The target is a YgjP-like metallopeptidase domain-containing protein from unclassified Candidatus Peregrinibacteria, possibly a single domain of it.

Target sequence: MSFFSLQTETPTFTLKVSSRARRLRLIVKETGEVIVTCPRWISRRRATQFVVQHESWIAVQQEKARRREGPRYSLSGGSLEEYQENKERARTIVTGLIAEFNAHYTFSYGTVRIKNTSSRWGSCSAKGNLNFNYRIAFLPRHLAEYIVVHELCHLKELNHSKRFWECVAETIPHYDLCRAELRK

Starting minibinder: MEGLSPAEQDELLRQILRRLRSRKIKRMVRRAWRRAAGSRRLRAEILHYLATTFPWLARELGVDV

Computed backbone of the complex, before any changes:
Amino acid sequence: MSFFSLQTETPTFTLKVSSRARRLRLIVKETGEVIVTCPRWISRRRATQFVVQHESWIAVQQEKARRREGPRYSLSGGSLEEYQENKERARTIVTGLIAEFNAHYTFSYGTVRIKNTSSRWGSCSAKGNLNFNYRIAFLPRHLAEYIVVHELCHLKELNHSKRFWECVAETIPHYDLCRAELRK
Amino acid sequence: MEGLSPAEQDELLRQILRRLRSRKIKRMVRRAWRRAAGSRRLRAEILHYLATTFPWLARELGVDV
Repeated sequence: MSFFSLQTETPTFTLKVSSRARRLRLIVKETGEVIVTCPRWISRRRATQFVVQHESWIAVQQEKARRREGPRYSLSGGSLEEYQENKERARTIVTGLIAEFNAHYTFSYGTVRIKNTSSRWGSCSAKGNLNFNYRIAFLPRHLAEYIVVHELCHLKELNHSKRFWECVAETIPHYDLCRAELRK
Repeated sequence: MEGLSPAEQDELLRQILRRLRSRKIKRMVRRAWRRAAGSRRLRAEILHYLATTFPWLARELGVDV
């Protein structure tokens, strides 16, 4: 066993150049095939770096695809109608989870808002205001729990330092699996 | 998965690890297990997460989710 340093940490992928693409996009097909769609100016080297950056997410999606089972979750922004229909359910879920987990952490926080964005599942401002994407209402409980705990722990640690992740692990020891499943 | 003894939790985890293919996923699972050392409750949460995320595990192992 002379080549442990040669472990394939980079998934095999197909590079597709698109004239309509304005950014790198990563897809894992139902077959487990990895496709990167990119603008014409993006090199294969940069596409490879993008795949490496997302390797844990790819692994989760490929494991789900192996059995043609397992849900996939998206942050694609929904319609105003979908947001309005689900905003209050999302608020109920989030406030319940905050109460449950903050029994452990006992952090002080400001407002809780439900947003419609395509960029993140949640955020925490420097003032301690918590924001959550309404699409959290479509997640299984364990992923919603992770997102809520992630933002709660930002009340203590602003950066994703070792201390931050130790804080998360106090209640969600499998946080890196949750991160990998949710991508981003 | 509440109610499993520590030994039963260890055995169920071993069975789960045998059925997963990805070396990276297995590494993350083992790391989570170490973080939850000494906590039956947190280890139950890990097991429930795995059964929910990979539904075929629950069927193969006969575990309620």

All structures and outcomes described here come from computation, not measurement.

The first variant pairs A32G with Y49S. The binder's A32, in helix 2, rests against target H174. Its Y49, in helix 3, lies among target H142, H174, L177 and C178, and hydrogen bonds to E181 and the L177 backbone. The variant ranks lower than the starting design and has no reliable docked model. Serine probably leaves the tyrosine's space unfilled and glycine may loosen the helix, but the effects cannot be separated.

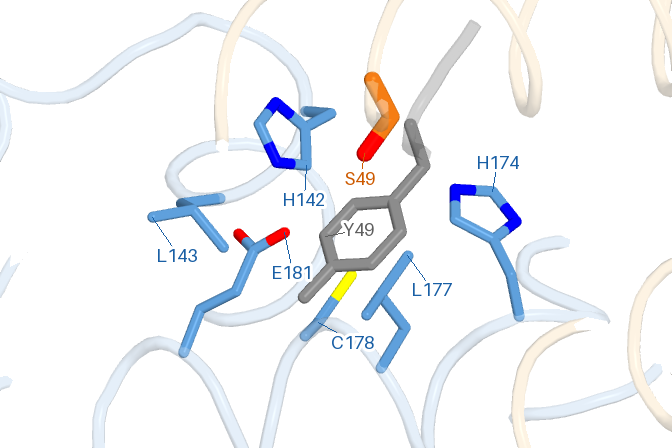
Y49S near target H142, H174, L177 and E181, with the old side chain gray, the new one orange and target residues blue. The close-ups each come from a single predicted structure, whose polar contacts are dashed; some don't hold up in repeat predictions, and the text doesn't count them.

Next come A36K and P55M. In the binder, A36 of helix 2 touches target P173, and P55 of helix 4 touches target G70. This pair ranks far lower, with no trustworthy placement on the target. Lysine may crowd a close approach to P173, or the start of helix 4 may depend on proline.

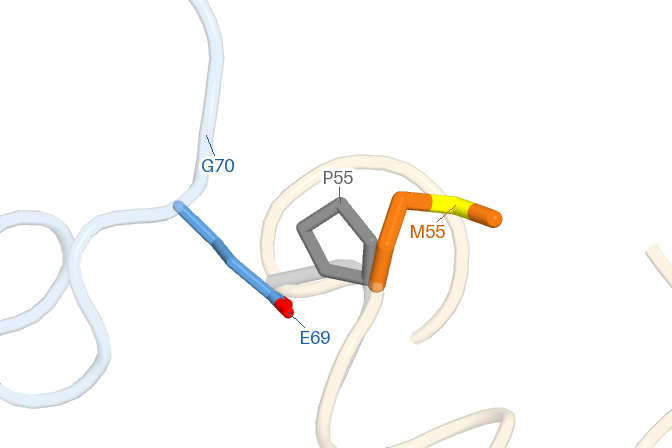
P55M laid onto the earlier pose, beside target E69 and G70.

Another variant combines R35E with P55L, again replacing the proline next to target G70. The binder's R35, in helix 2, lies along target P173 and Y175, hydrogen bonds to Y175 and the P173 backbone, and forms a salt bridge with D176. The result ranks lower, and its position is uncertain. Glutamate cannot donate those hydrogen bonds and might be repelled by D176, though P55L could also contribute.

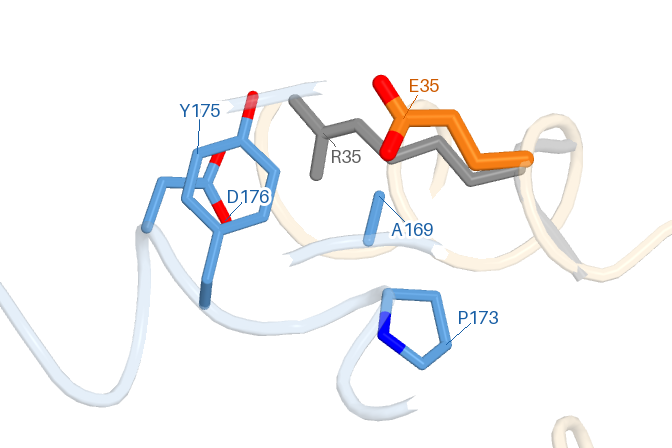
R35E with target A169, P173, Y175 and D176.

R35H changes the same arginine, this time alongside R59K in helix 4, where the binder's R59 pairs with target E69. This variant ranks lower than the start. Histidine touches target A169 and P173 but makes none of arginine's polar interactions, and K59 finds no consistent partner. Binder K24 also loses target E55, and binder T53 its hydrogen bond to E181. Histidine probably lacks the reach and charge to engage D176, although the other losses may matter too.

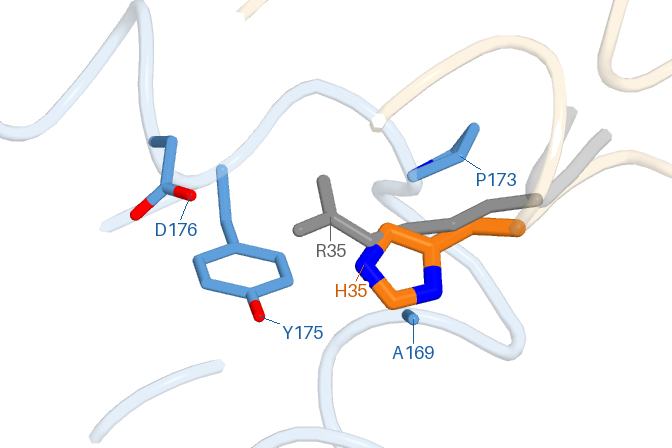
R35H with target A169, P173, Y175 and D176.

R35F and P55N again alter the binder's contacts with target P173, Y175 and D176 and with G70. Together they rank far lower and give no dependable model of the complex. Phenylalanine could cover the proline but offers nothing to the polar groups around it. The results so far fit a need for R35, though it is never changed alone.

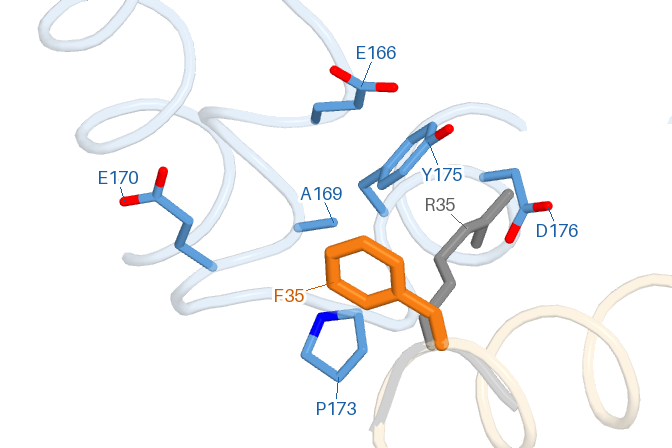
R35F laid onto the earlier pose, near target P173, Y175 and D176.

Y49M is a single mutation of the binder tyrosine that sits among target H142, H174, L177 and C178. It ranks about level with the starting design, which stays in place. Methionine retains H142, H174 and L177 while giving up C178 and the hydrogen bonds. Nearby, binder T52 meets target P140 and binder T53 hydrogen bonds to H142. Hydrophobic filling seems sufficient here, perhaps helped by these neighbors.

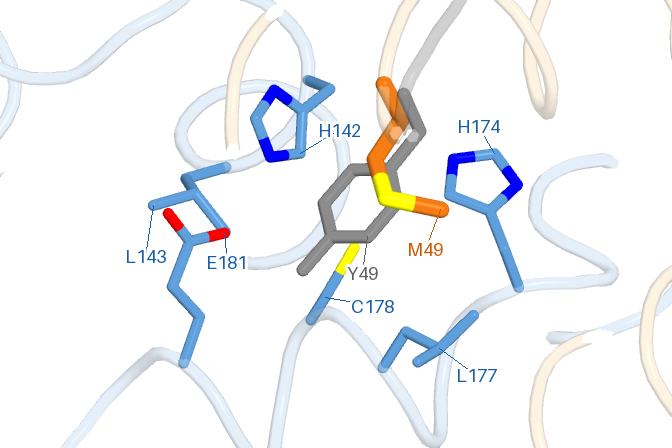
Y49M among target H142, L143, H174, L177, C178 and E181.

I46V and F54L both trim hydrophobic side chains. The binder's I46, in helix 3, contacts target P173 and H174, while F54, in the following loop, leans on target E63 and K64. The variant ranks far higher and becomes the current lead. The binder repositions: V46 keeps only P173, L54 has no lasting contact, and binder L42 gains target E170. Binder R19 and R21 lose their backbone hydrogen bonds to target R66 and E63. Smaller side chains may let helix 3 settle better around P173, but the contacts alone do not explain so large a gain or assign it to either mutation.

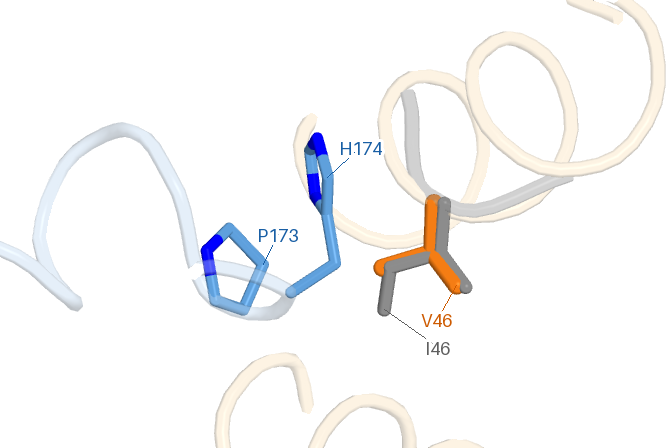
I46V beside target P173 and H174, with the old binder laid onto the new pose.

Y49F removes just the hydroxyl through which the binder's tyrosine can hydrogen bond to target E181 and the L177 backbone. The ranking is essentially unchanged, and the current lead keeps tyrosine. The phenylalanine ring still contacts target H142, H174, L177 and C178. As with methionine, this suggests that filling the site matters more than hydrogen bonding.

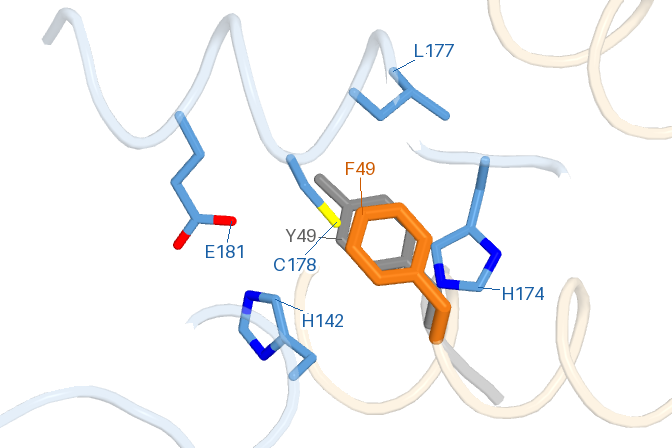
Y49F among target H142, H174, L177, C178 and E181.

The next variant carries E45S, T52I and D64E. In the binder's helix 3, E45 grazes target H174 and T52 grazes H142, while D64, near the C terminus, has no regular partner. The combination ranks higher, so all three mutations enter the current lead. In a shifted pose, I52 sits firmly against H142, S45 only brushes T171 and H174, and E64 forms a salt bridge with target R25. Binder W56 gains target A180, and binder R23 comes against R25 despite their like charges. Better hydrophobic cover of H142 and the longer acid's reach are both plausible contributors.

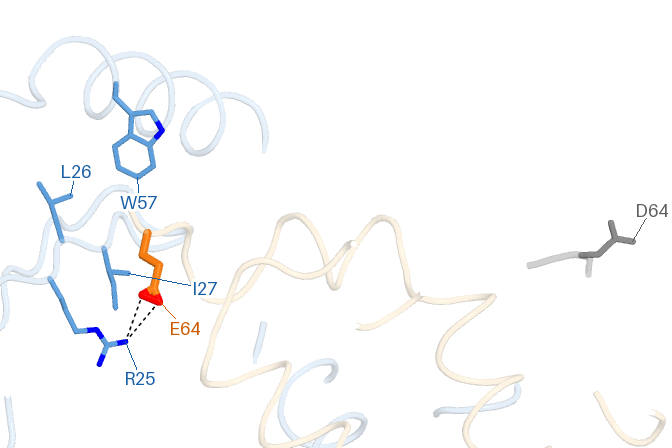
D64E near target R25, L26, I27 and W57, with the old binder laid onto the new pose.

A36N, L42I and E60M follow. The binder's A36 touches target P173, L42 in helix 3 covers E170, T171 and P173, and E60 in helix 4 lies near the similarly charged target E30. Against the current lead this ranks far lower, and the binder cannot be placed with confidence. Any relief of repulsion at E30 is apparently outweighed. Asparagine, like lysine earlier, may be too large at position 36, and isoleucine's branching may fit poorly at 42.

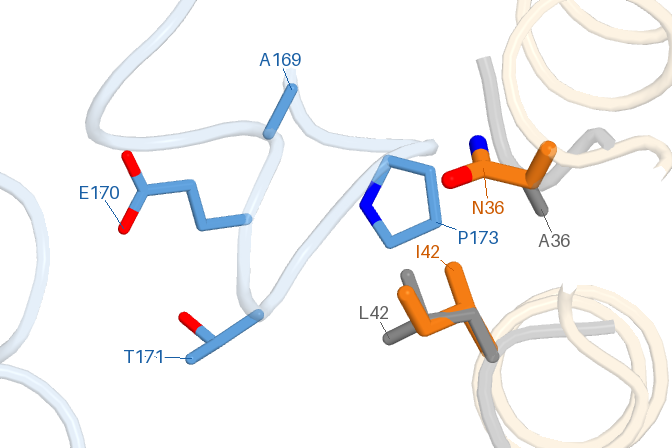
L42I and A36N laid onto the earlier pose, near target A169, E170, T171 and P173.

R31A, L42M and Y49W are tried together. The binder's R31, in helix 2, forms a salt bridge with target D176, L42 spans E170, T171 and P173, and Y49 fills the site by H142 and L177. The ranking falls far lower. A31 loses the salt bridge, M42 loses T171, and W49 keeps a hydrogen bond to E181 but loses C178 and the L177 backbone bond. The binder moves, and its R35 no longer bonds to target Y175. A weaker hold on D176 and an oversized ring could each be responsible.

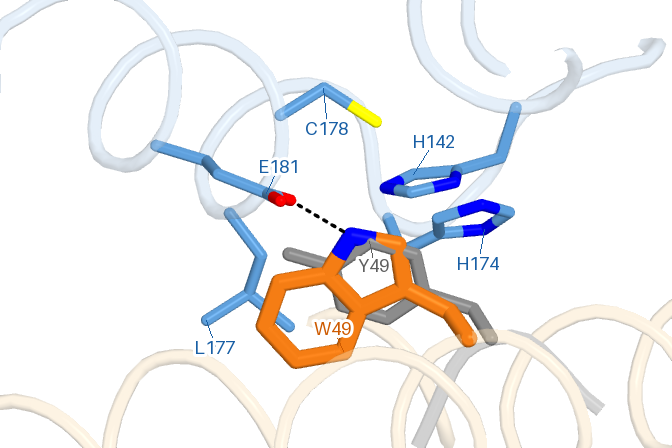
Y49W among target H142, H174, L177, C178 and E181.

M28L and L50M exchange similar side chains. The binder's M28, in helix 2, lies against target D176 and L177, which L50 in helix 3 only skims. This variant ranks about the same and is not carried forward. Both replacements keep their predecessors' contacts, although the pose moves and binder R23 and W56 part from target R25 and R72, respectively. Either side chain seems adequate beside L177.

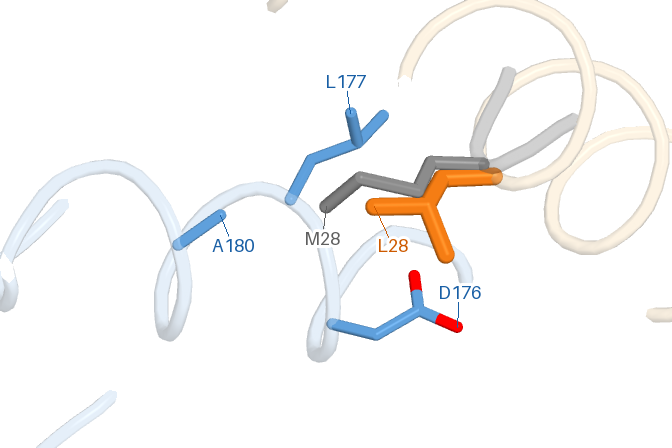
M28L beside target D176, L177 and A180, with the old binder laid onto the new pose.

Then come V29A, Y49R and E64M. The binder's V29, in helix 2, lightly touches target L177, Y49 occupies its usual site, and E64 pairs with target R25. The trio ranks far lower, with no credible docked arrangement. Arginine probably suits poorly a site that accepts tyrosine, phenylalanine and methionine, though the smaller residue at 29 and the lost acid may add to the drop.

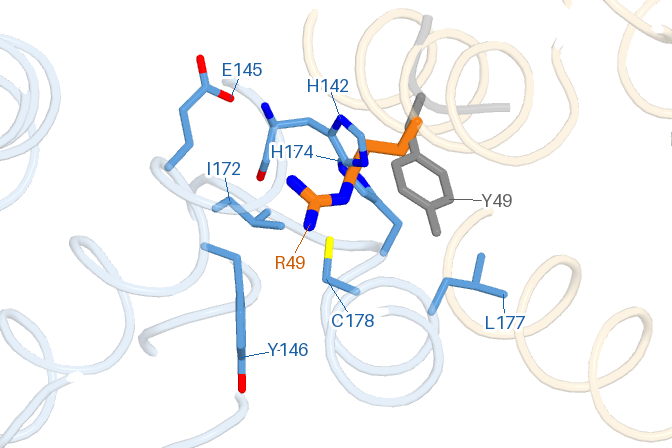
Y49R laid onto the earlier pose, near target H142, E145, H174 and L177.

A32Q is paired with V65F. The binder's A32 rests on target H174, while its terminal V65 touches H54 and W57 and makes a backbone hydrogen bond to L26. The variant ranks far lower than the current lead. Q32 actually adds contacts, reaching target P173 and L177 and hydrogen bonding to D176 and the H174 backbone. However, the binder shifts, F65 has no stable contact, and binder L42 loses target E170. Glutamine may wedge the surfaces apart, or the detached tail may be to blame.

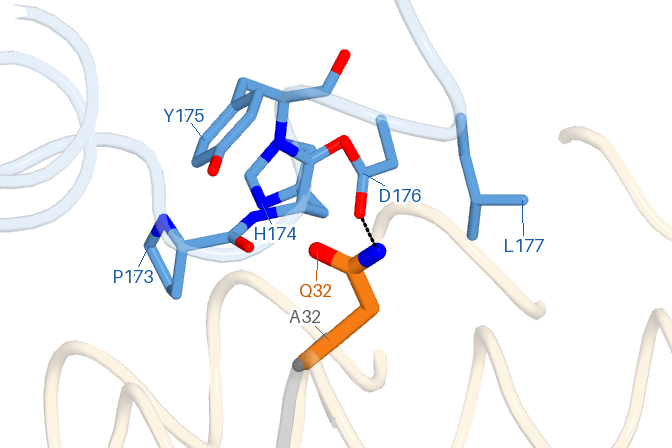
A32Q near target P173, H174, D176 and L177, with the old binder laid onto the new pose.

W56E replaces a tryptophan in the binder's helix 4 that lies against target R72, A180 and E181. It ranks higher and becomes the current lead. E56 makes no persistent contact, but the pose adjusts so that binder Y49 rests against target E181 while losing its bond to the L177 backbone. Binder R23 also leaves target R25. The benefit therefore looks indirect: removing the bulky ring may let helix 3 seat better.

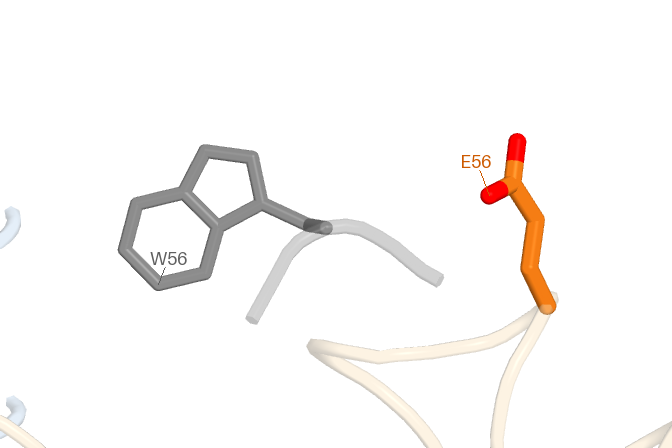
W56E with the old binder laid onto the new pose and no target residue close enough to draw.

This variant is the best design overall. It carries E45S, I46V, T52I, F54L, W56E and D64E, ranks far higher than the start, and has a confidently predicted interface.

Final sequence: MEGLSPAEQDELLRQILRRLRSRKIKRMVRRAWRRAAGSRRLRASVLHYLAITLPELARELGVEV

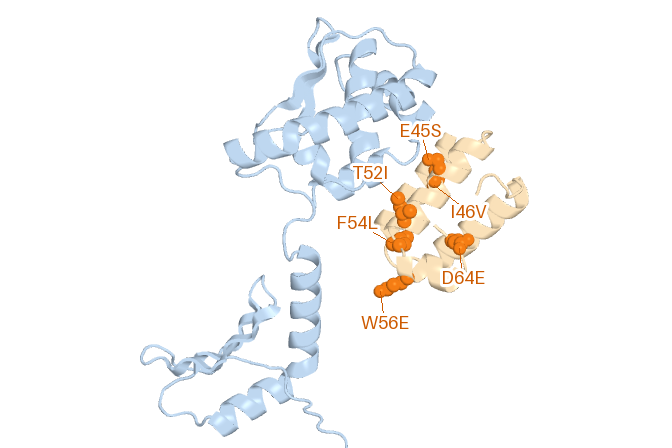
The final complex, with the target pale blue, the binder pale orange and side chains that differ from the start as orange spheres.

The predictions favor a binder whose helices 2 and 3 cover the target from E170 to E181, together with H142. On helix 2, they favor arginines at 31 and 35 facing target D176, alanines at 32 and 36 against H174 and P173, and aliphatic side chains at 25 and 28 over L177. On helix 3, the preferred design sets L42 and V46 around target P173, and I52 and T53 against H142. Position 49 takes a sizeable, largely nonpolar side chain, with tyrosine, phenylalanine and methionine about equivalent.

The models disfavor variants that replace either arginine, either alanine, L42 or P55, or that put serine, arginine or tryptophan at 49, although all of that evidence comes from combined mutations. Aromatic bulk is unnecessary at 54 and appears counterproductive at 56. Contacts with target E63 and R66 seem dispensable, and even the E64 salt bridge to target R25 is not among the final interface contacts. For predicted binding, a close fit on the central patch counts for more than extra contacts around its edge.